The target is a bacterial protein-tyrosine-phosphatase.

Target sequence: MFKNILFVCVGNICRSPVAEYWARDQLIKKGFSGIQVASAGIHAMQSESIAPEMQIILNQFQIDASKHSAKQIDKNDVAHAEIIFTMETWQKEKLAFAFPSSRGKIFNLGKWSNEEIVDPYRKEQAIFENVFESIKKNWGLWQTKLWNG

Starting binder: NKSKKELIKELVKQIYNQLLQEDEETRNLYLSPADFGEDDFDEDDFDEDDFDEDDLQILIEAQQSRNFTKLGRLNPEVQRTVFRLLYKFKQQ

Computed backbone of the complex, before any changes:
């Protein structure tokens, strides 16, 4: 059973933090404990909060992401994670290029639905909502596979 | 006197040269291929009109401050182009 999960996107303000908070919430609700969920960015907006558009969405689920602080990914983050989820295939390939020994634990979150989870940064709220729905769906597919339900 | 496309290429080339002074981890993150499976990207194969004034200012600030995390603030449409250009300059 995986105990250390890392979500990765570019800026660590829109996609990977909402995936982190959603996945953590869903794992707790399924009764799993002792699982560490984190997120980081390939080119992070260091120390910035989650995008307000995503906090608005998370509020509908009573999930408070106000403690999120964007973090630049480093080799310790990669080494600590037992599984790493990227939002787009090119991000997976860049991480695997930078950390070749970790290629086997890096997956695109949209793998099972053949999706790329697009960056909503600087777009309207409706685009953020579409991105969240995609993240929610694809996490559900991974949760089923990794926790048998 | 320089075209917008030439200005963008020069800024990204300067950022590329600055990245050569960074550690291996940083170089590998910024200078890795952005288009696995596409080998024919030419450094002129982008539409400079996709870069708005904010994107240009971000490139200038990243270059001047040597703070490459600022590239995360680029419009997503052009961010990929910048990473393609960086990799293209590495191949030269």
């Amino acid at each position: 059973m995986f105990k250390n999960i890392l979500f990765v996107c570019v800026g660590n303000i829109c996609r990977s933090p909402v995936a982190e908070y959603w996945a953590r919430d869903q794992l707790i609700k399924k009764g799993f404990s002792g699982i560490q969920v984190a997120s980081a960015g390939i080119h992070a907006m260091q120390s910035e909060s989650i995008a307000p558009e995503m906090q608005i969405i998370l509020n509908q689920f009573q999930i408070d992401a106000s403690k999120h602080s964007a973090k630049q990914i480093d080799k310790n983050d990669v080494a600590h994670a037992e599984i790493i989820f990227t939002m787009e295939t090119w991000q997976k390939e860049k991480l695997a290029f930078a950390f070749p020994s970790s290629r086997g634990k890096i997956f695109n979150l949209g793998k099972w639905s053949n999706e790329e989870i697009v960056d909503p940064y600087r777009k309207e709220q409706a685009i953020f909502e579409n991105v969240f729905e995609s993240i929610k769906k694809n996490w559900g597919l991974w949760q089923t596979k990794l926790w048998n339900g | 006197n320089k075209s917008k496309k030439e200005l963008i290429k020069e800024l990204v080339k300067q950022i590329y040269n600055q990245l050569l002074q960074e550690d291996e981890e940083t170089r590998n993150l910024y200078l890795s291929p952005a288009d696995f499976g596409e080998d024919d990207f030419d450094e002129d194969d982008f539409d400079e009109d996709d870069f708005d004034e904010d994107d240009l200012q971000i490139l200038i600030e990243a270059q001047q401050s040597r703070n490459f995390t600022k590239l995360g603030r680029l419009n997503p449409e052009v961010q990929r182009t910048v990473f393609r250009l960086l990799y293209k300059f590495k191949q030269q």

Every structure here is predicted, and every verdict on binding is computed from those structures rather than measured.

What happens when the binder takes L29→Y + T69→L? The modelled interaction gets much weaker. In the starting design, L29 on helix 2 rests against the target's I73 and A98, and its backbone hydrogen-bonds to target K94. T69 on helix 4 only grazes the target. The variant cannot be placed reliably, so crowding by the larger tyrosine is only a guess.

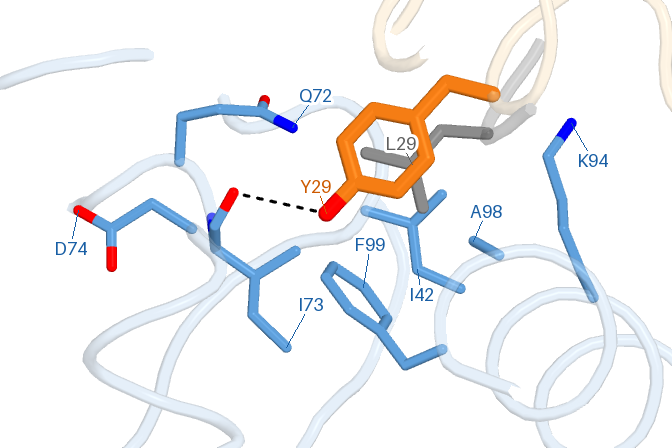
L29→Y, with the old side chain gray, the new one orange, and target residues including I73, K94 and A98 blue. Dashes in these pictures mark polar contacts in a single prediction; the discussion ignores those that don't recur across predictions.

How does T69→S + F83→L fare? The modelled interaction strengthens, and this variant becomes the current lead. On helix 5, leucine keeps the phenylalanine's contacts with the target's H43 and W90, so that patch apparently needs no aromatic partner. S69 remains peripheral, and binder D54 loses its salt bridge to target R122. These contacts do not explain the gain.

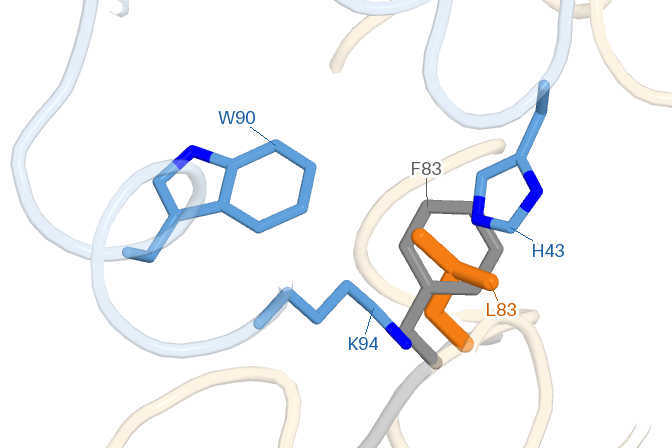
F83→L beside target H43, W90 and K94.

What does L29→E + D55→T do to the current lead? It leaves the modelled interaction far weaker, with no dependable pose. Glutamate brings a charge to the leucine's largely nonpolar site, while threonine on helix 3 cannot reproduce D55's salt bridge to target R122. Either could be costly.

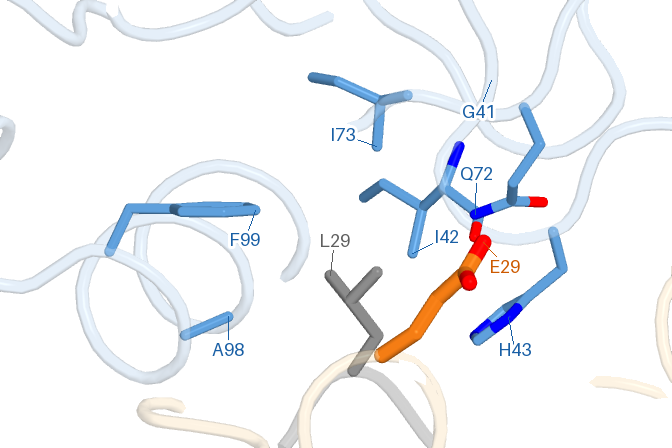
L29→E, laid onto the earlier pose, near target I42, I73, A98 and F99.

And L74→A + P76→N? The modelled interaction weakens. The binder's loop residue L74 brushes target Y121 and R122, which alanine no longer reaches. P76 on helix 5 lies against target D119, whereas asparagine makes only glancing contact. Farther away, binder E25 loses its hydrogen bond to the backbone of target K75, suggesting that the wider fit shifts.

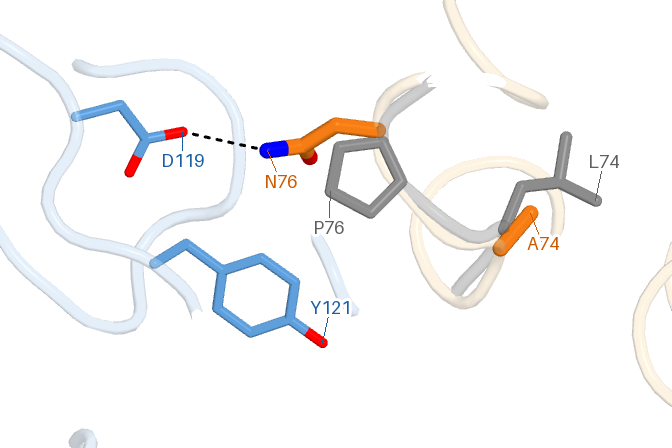
P76→N + L74→A near target D119 and Y121, with the old binder laid onto the new pose.

Where does L29→S + E77→L lead? To a much weaker modelled interaction. Serine keeps the backbone hydrogen bond to target K94 but gives up the leucine's nonpolar contacts. On helix 5, replacing E77 removes a salt bridge to target K123. Binder E25 and N28 also lose contacts, so the damage may be spread across the interface.

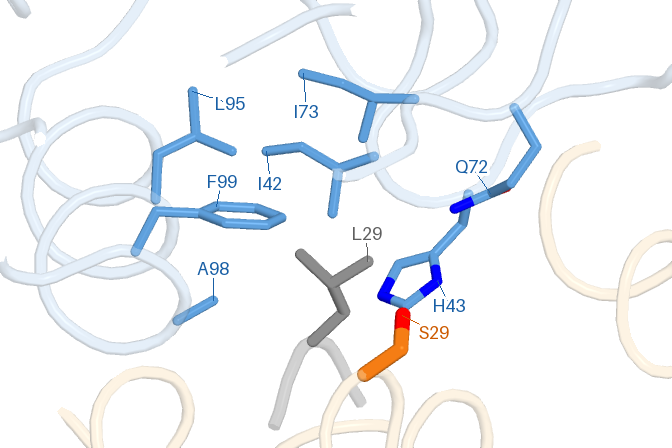
L29→S among target I42, I73, L95, A98 and F99.

What comes of I58→Y + E77→Y? The modelled interaction is weaker. Position 58, on helix 3, only skims target R122 with either side chain. Y77 makes no lasting contact, so the lost charge pairing with target K123 is the likelier cause.

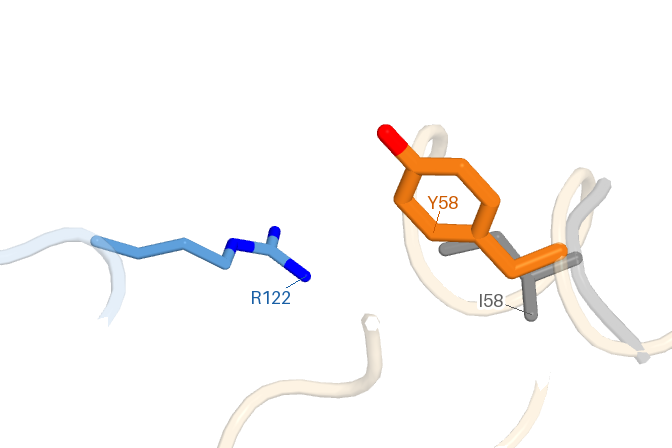
I58→Y beside target R122.

How about S32→R + R73→A? The modelled interaction weakens sharply, and the binder finds no reliable placement. In the current lead, loop residue S32 hydrogen-bonds to target K94, where arginine would bring like charges together. R73 on helix 4 lies against target M45, forms a salt bridge with E48 and hydrogen-bonds through its backbone to R122. Alanine can supply neither the long side chain nor its charge.

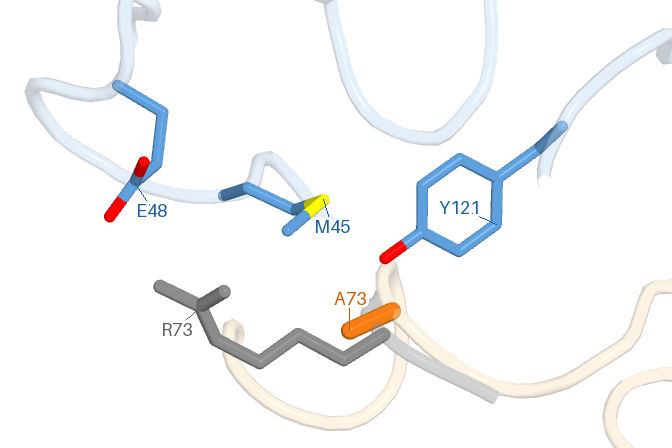
R73→A near target M45, E48 and Y121.

What is the effect of G72→S + P76→A? The modelled interaction gets weaker. S72 on helix 4 gains contact with target H43 and a hydrogen bond to its backbone, but A76 only grazes target D119, where proline sat closely. An added hydrogen bond does not guarantee a better design. Both replacements of P76 accompany a decline, hinting that its rigid ring matters.

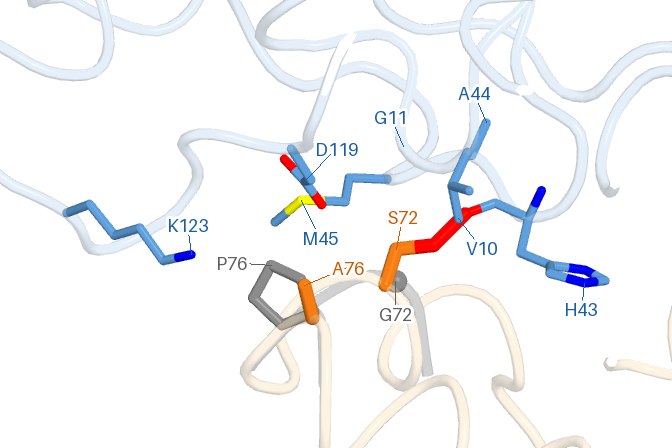
G72→S + P76→A near target V10, H43, M45 and D119.

What follows from D54→E + L74→D? A far weaker modelled interaction, without a trustworthy pose. Both original residues, on helix 3 and in a loop, touch target R122 only lightly, so their contacts explain little. Aspartate might seem a natural partner for that arginine, but losing the leucine could unsettle the binder's own structure.

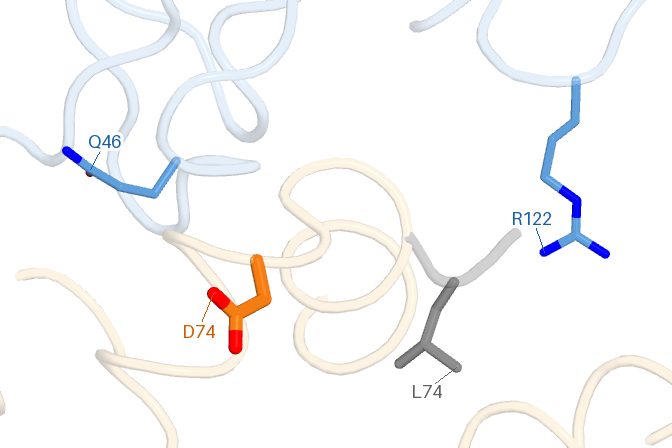
L74→D, laid onto the earlier pose, near target Q46 and R122.

What does E25→D + T81→I bring? The modelled interaction is essentially unchanged, and the current lead stays. E25 on helix 2 lies against target D74, K75 and F99 and hydrogen-bonds to the K75 backbone. The shorter aspartate retains only F99, so the other contacts seem dispensable here, perhaps because the negative charge remains. Position 81, on helix 5, has no lasting target contact either way.

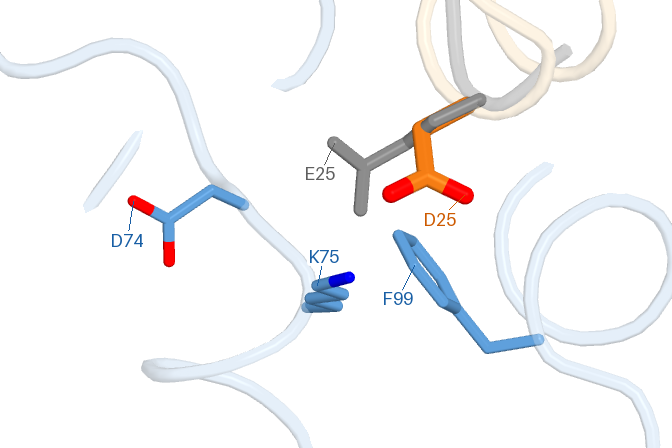
E25→D beside target D74, K75 and F99.

How does the binder respond to N28→A + Q79→L? Its modelled interaction gets stronger, making this the current lead. A28 on helix 2 keeps the asparagine's contact with target A98, a small nonpolar partner, and alanine also favors helices. On helix 5, Q79 sat against target V10, while leucine lightly touches V10 and H43. Less polar side chains may suit these spots, though neither mutation can take the credit alone.

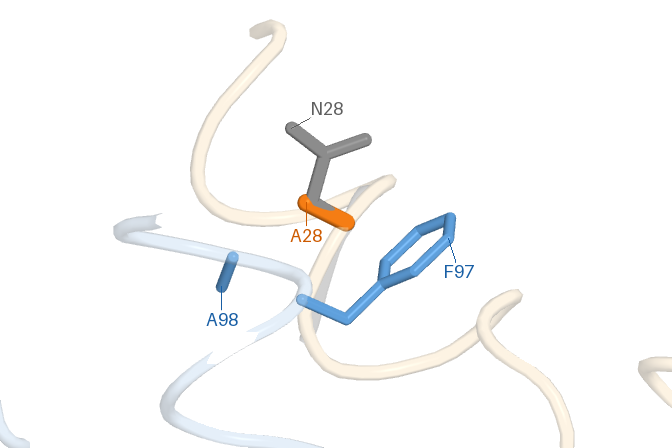
N28→A beside target F97 and A98.

What about E25→K + L83→S? The modelled interaction becomes much weaker. Lysine reverses the charge near target K75 and loses contact with it, instead hydrogen-bonding to the backbone of target A98. Serine gives up the leucine's hold on target H43 and W90. Charge repulsion and lost nonpolar contact are both plausible causes.

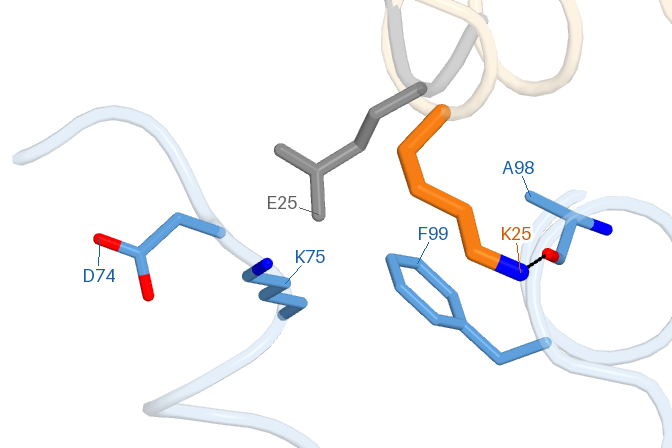
E25→K near target D74, K75, A98 and F99.

How does L29→M + L83→I turn out? Far weaker in its modelled interaction, although both mutations are conservative. Methionine trades target A98 for I42, L95 and F99, keeping the backbone bond to K94. Isoleucine retains target W90 but swaps H43 for K94. The contacts offer no clear explanation, though side-chain shape may matter as much as hydrophobicity.

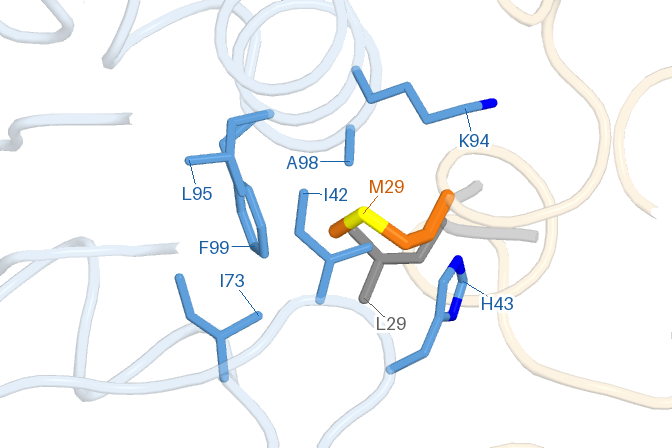
L29→M among target I42, K94, L95, A98 and F99.

And with E25→I + L29→R? The modelled interaction weakens greatly. I25 makes no lasting contact, and R29 lies against target Q72 instead of A98, plausibly because its charge suits the nonpolar site poorly. Binder A28 also leaves target A98, and S32 loses its hydrogen bonds to target K94. A new salt bridge from binder D35 to K94 does not compensate.

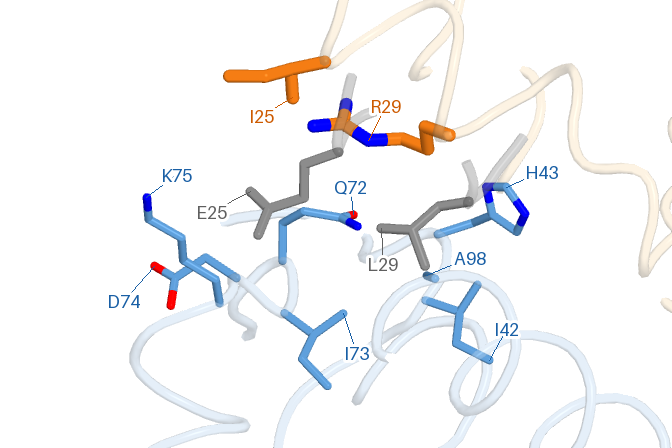
L29→R + E25→I near target Q72, I73, K75 and A98.

What results from E25→S + S69→T? The modelled interaction is weaker. Serine touches only target F99, just as aspartate did without penalty, which points toward the missing negative charge. However, restoring T69, now against target Q72, also undoes half of an earlier gain.

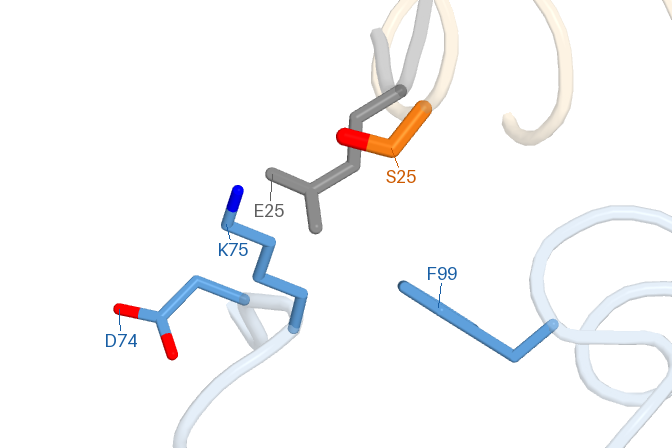
E25→S beside target D74, K75 and F99.

What happens with E22→M + F36→Y, both in binder loops? The modelled interaction strengthens, and the variant becomes the current lead. Position 22 has no lasting target contact before or after, and tyrosine gives up F36's contacts with target E93 and K94. Binder A34 now meets those residues, while S32 rests against K94 without its hydrogen bonds. The benefit may come indirectly, from a resettled loop.

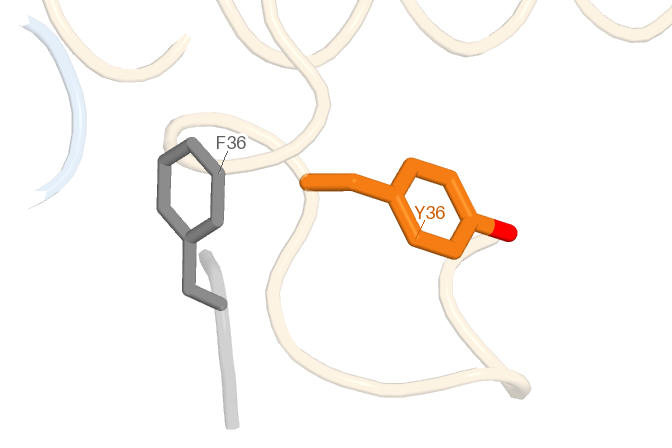
F36→Y, with the old binder laid onto the new pose and no target residue close enough to draw.

What does I8→V + L31→I do? The modelled interaction stays about the same, so the current lead is kept. Neither position, one on helix 1 and one in a loop, makes steady contact with the target before or after, and both keep their nonpolar character.

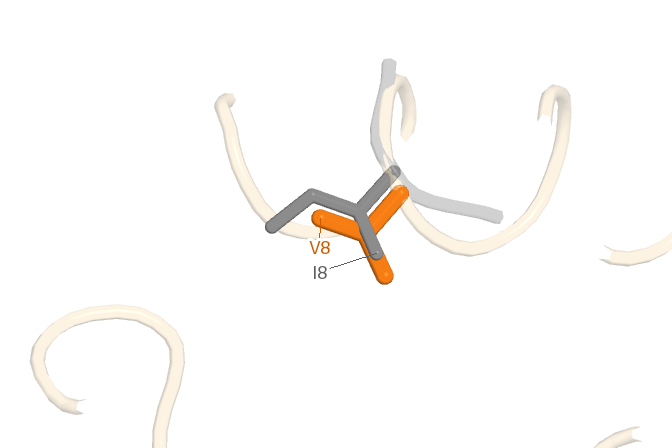
I8→V, with no target residue close enough to draw.

How does E25→Y + S69→E fare? The modelled interaction gets much weaker. Tyrosine lies against target K75 and F99 but loses the acid's charge and its hydrogen bond to the K75 backbone. E69 presses against target Q46, where serine only brushed the surface. Lost charge or added bulk could be responsible.

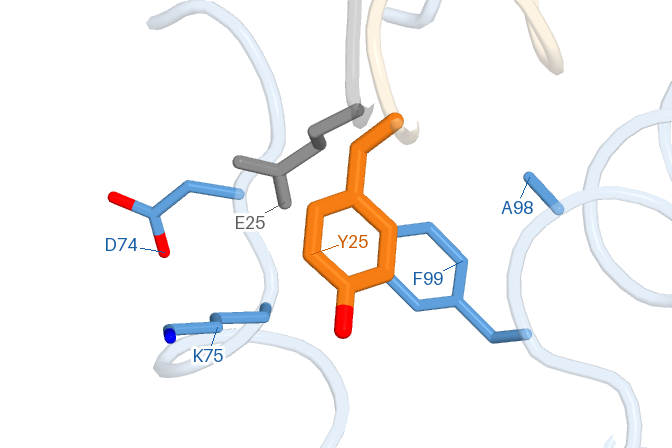
E25→Y near target D74, K75, A98 and F99.

The best design overall carries E22→M + N28→A + F36→Y + T69→S + Q79→L + F83→L. Its modelled interaction is far stronger than the starting design's, and its interface is predicted with confidence.

Final binder: NKSKKELIKELVKQIYNQLLQMDEETRALYLSPADYGEDDFDEDDFDEDDFDEDDLQILIEAQQSRNFSKLGRLNPEVLRTVLRLLYKFKQQ

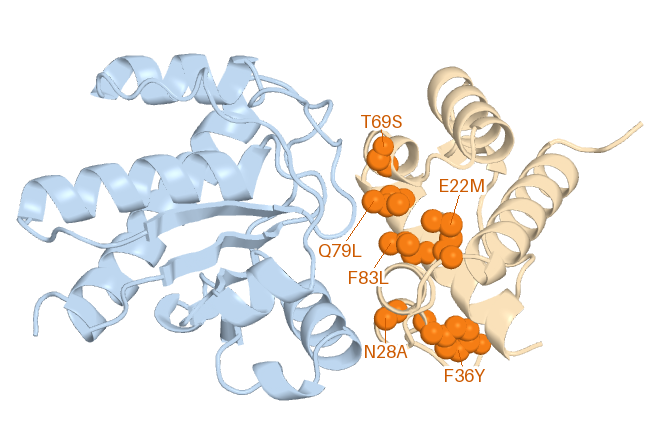
The final complex, with the target pale blue, the binder pale orange, and side chains that differ from the start as orange spheres.

What, then, does this target want? Since the mutations came in pairs, preferences at single positions are inferences. Along the target's K94–F99 stretch, the predictions favor a small alanine at binder position 28 and leucine at 29, where every replacement accompanies a large decline. They favor an acid at binder position 25, near target K75, with either glutamate or aspartate serving. The following binder loop lays P33 and A34 against target F97 and pairs D35 with target K94.

At the target's H43 and W90, the favored design places binder Y30 and L83 against the histidine and R80 against the tryptophan. Leucine at 79 and a small serine at 69 sit at the margins. Charge pairing completes the predicted interface: binder D52 and D55 meet target R122, binder E77 meets target K123, and binder R73 meets target E48. Binder P76 rests against target D119 and Y121.

The predictions discourage removing the charges at binder positions 25, 55, 73 and 77, replacing L29, L74 or P76, putting serine or isoleucine at 83, and enlarging position 69. New contacts alone are a poor guide, since several variants gain them while their modelled interaction weakens.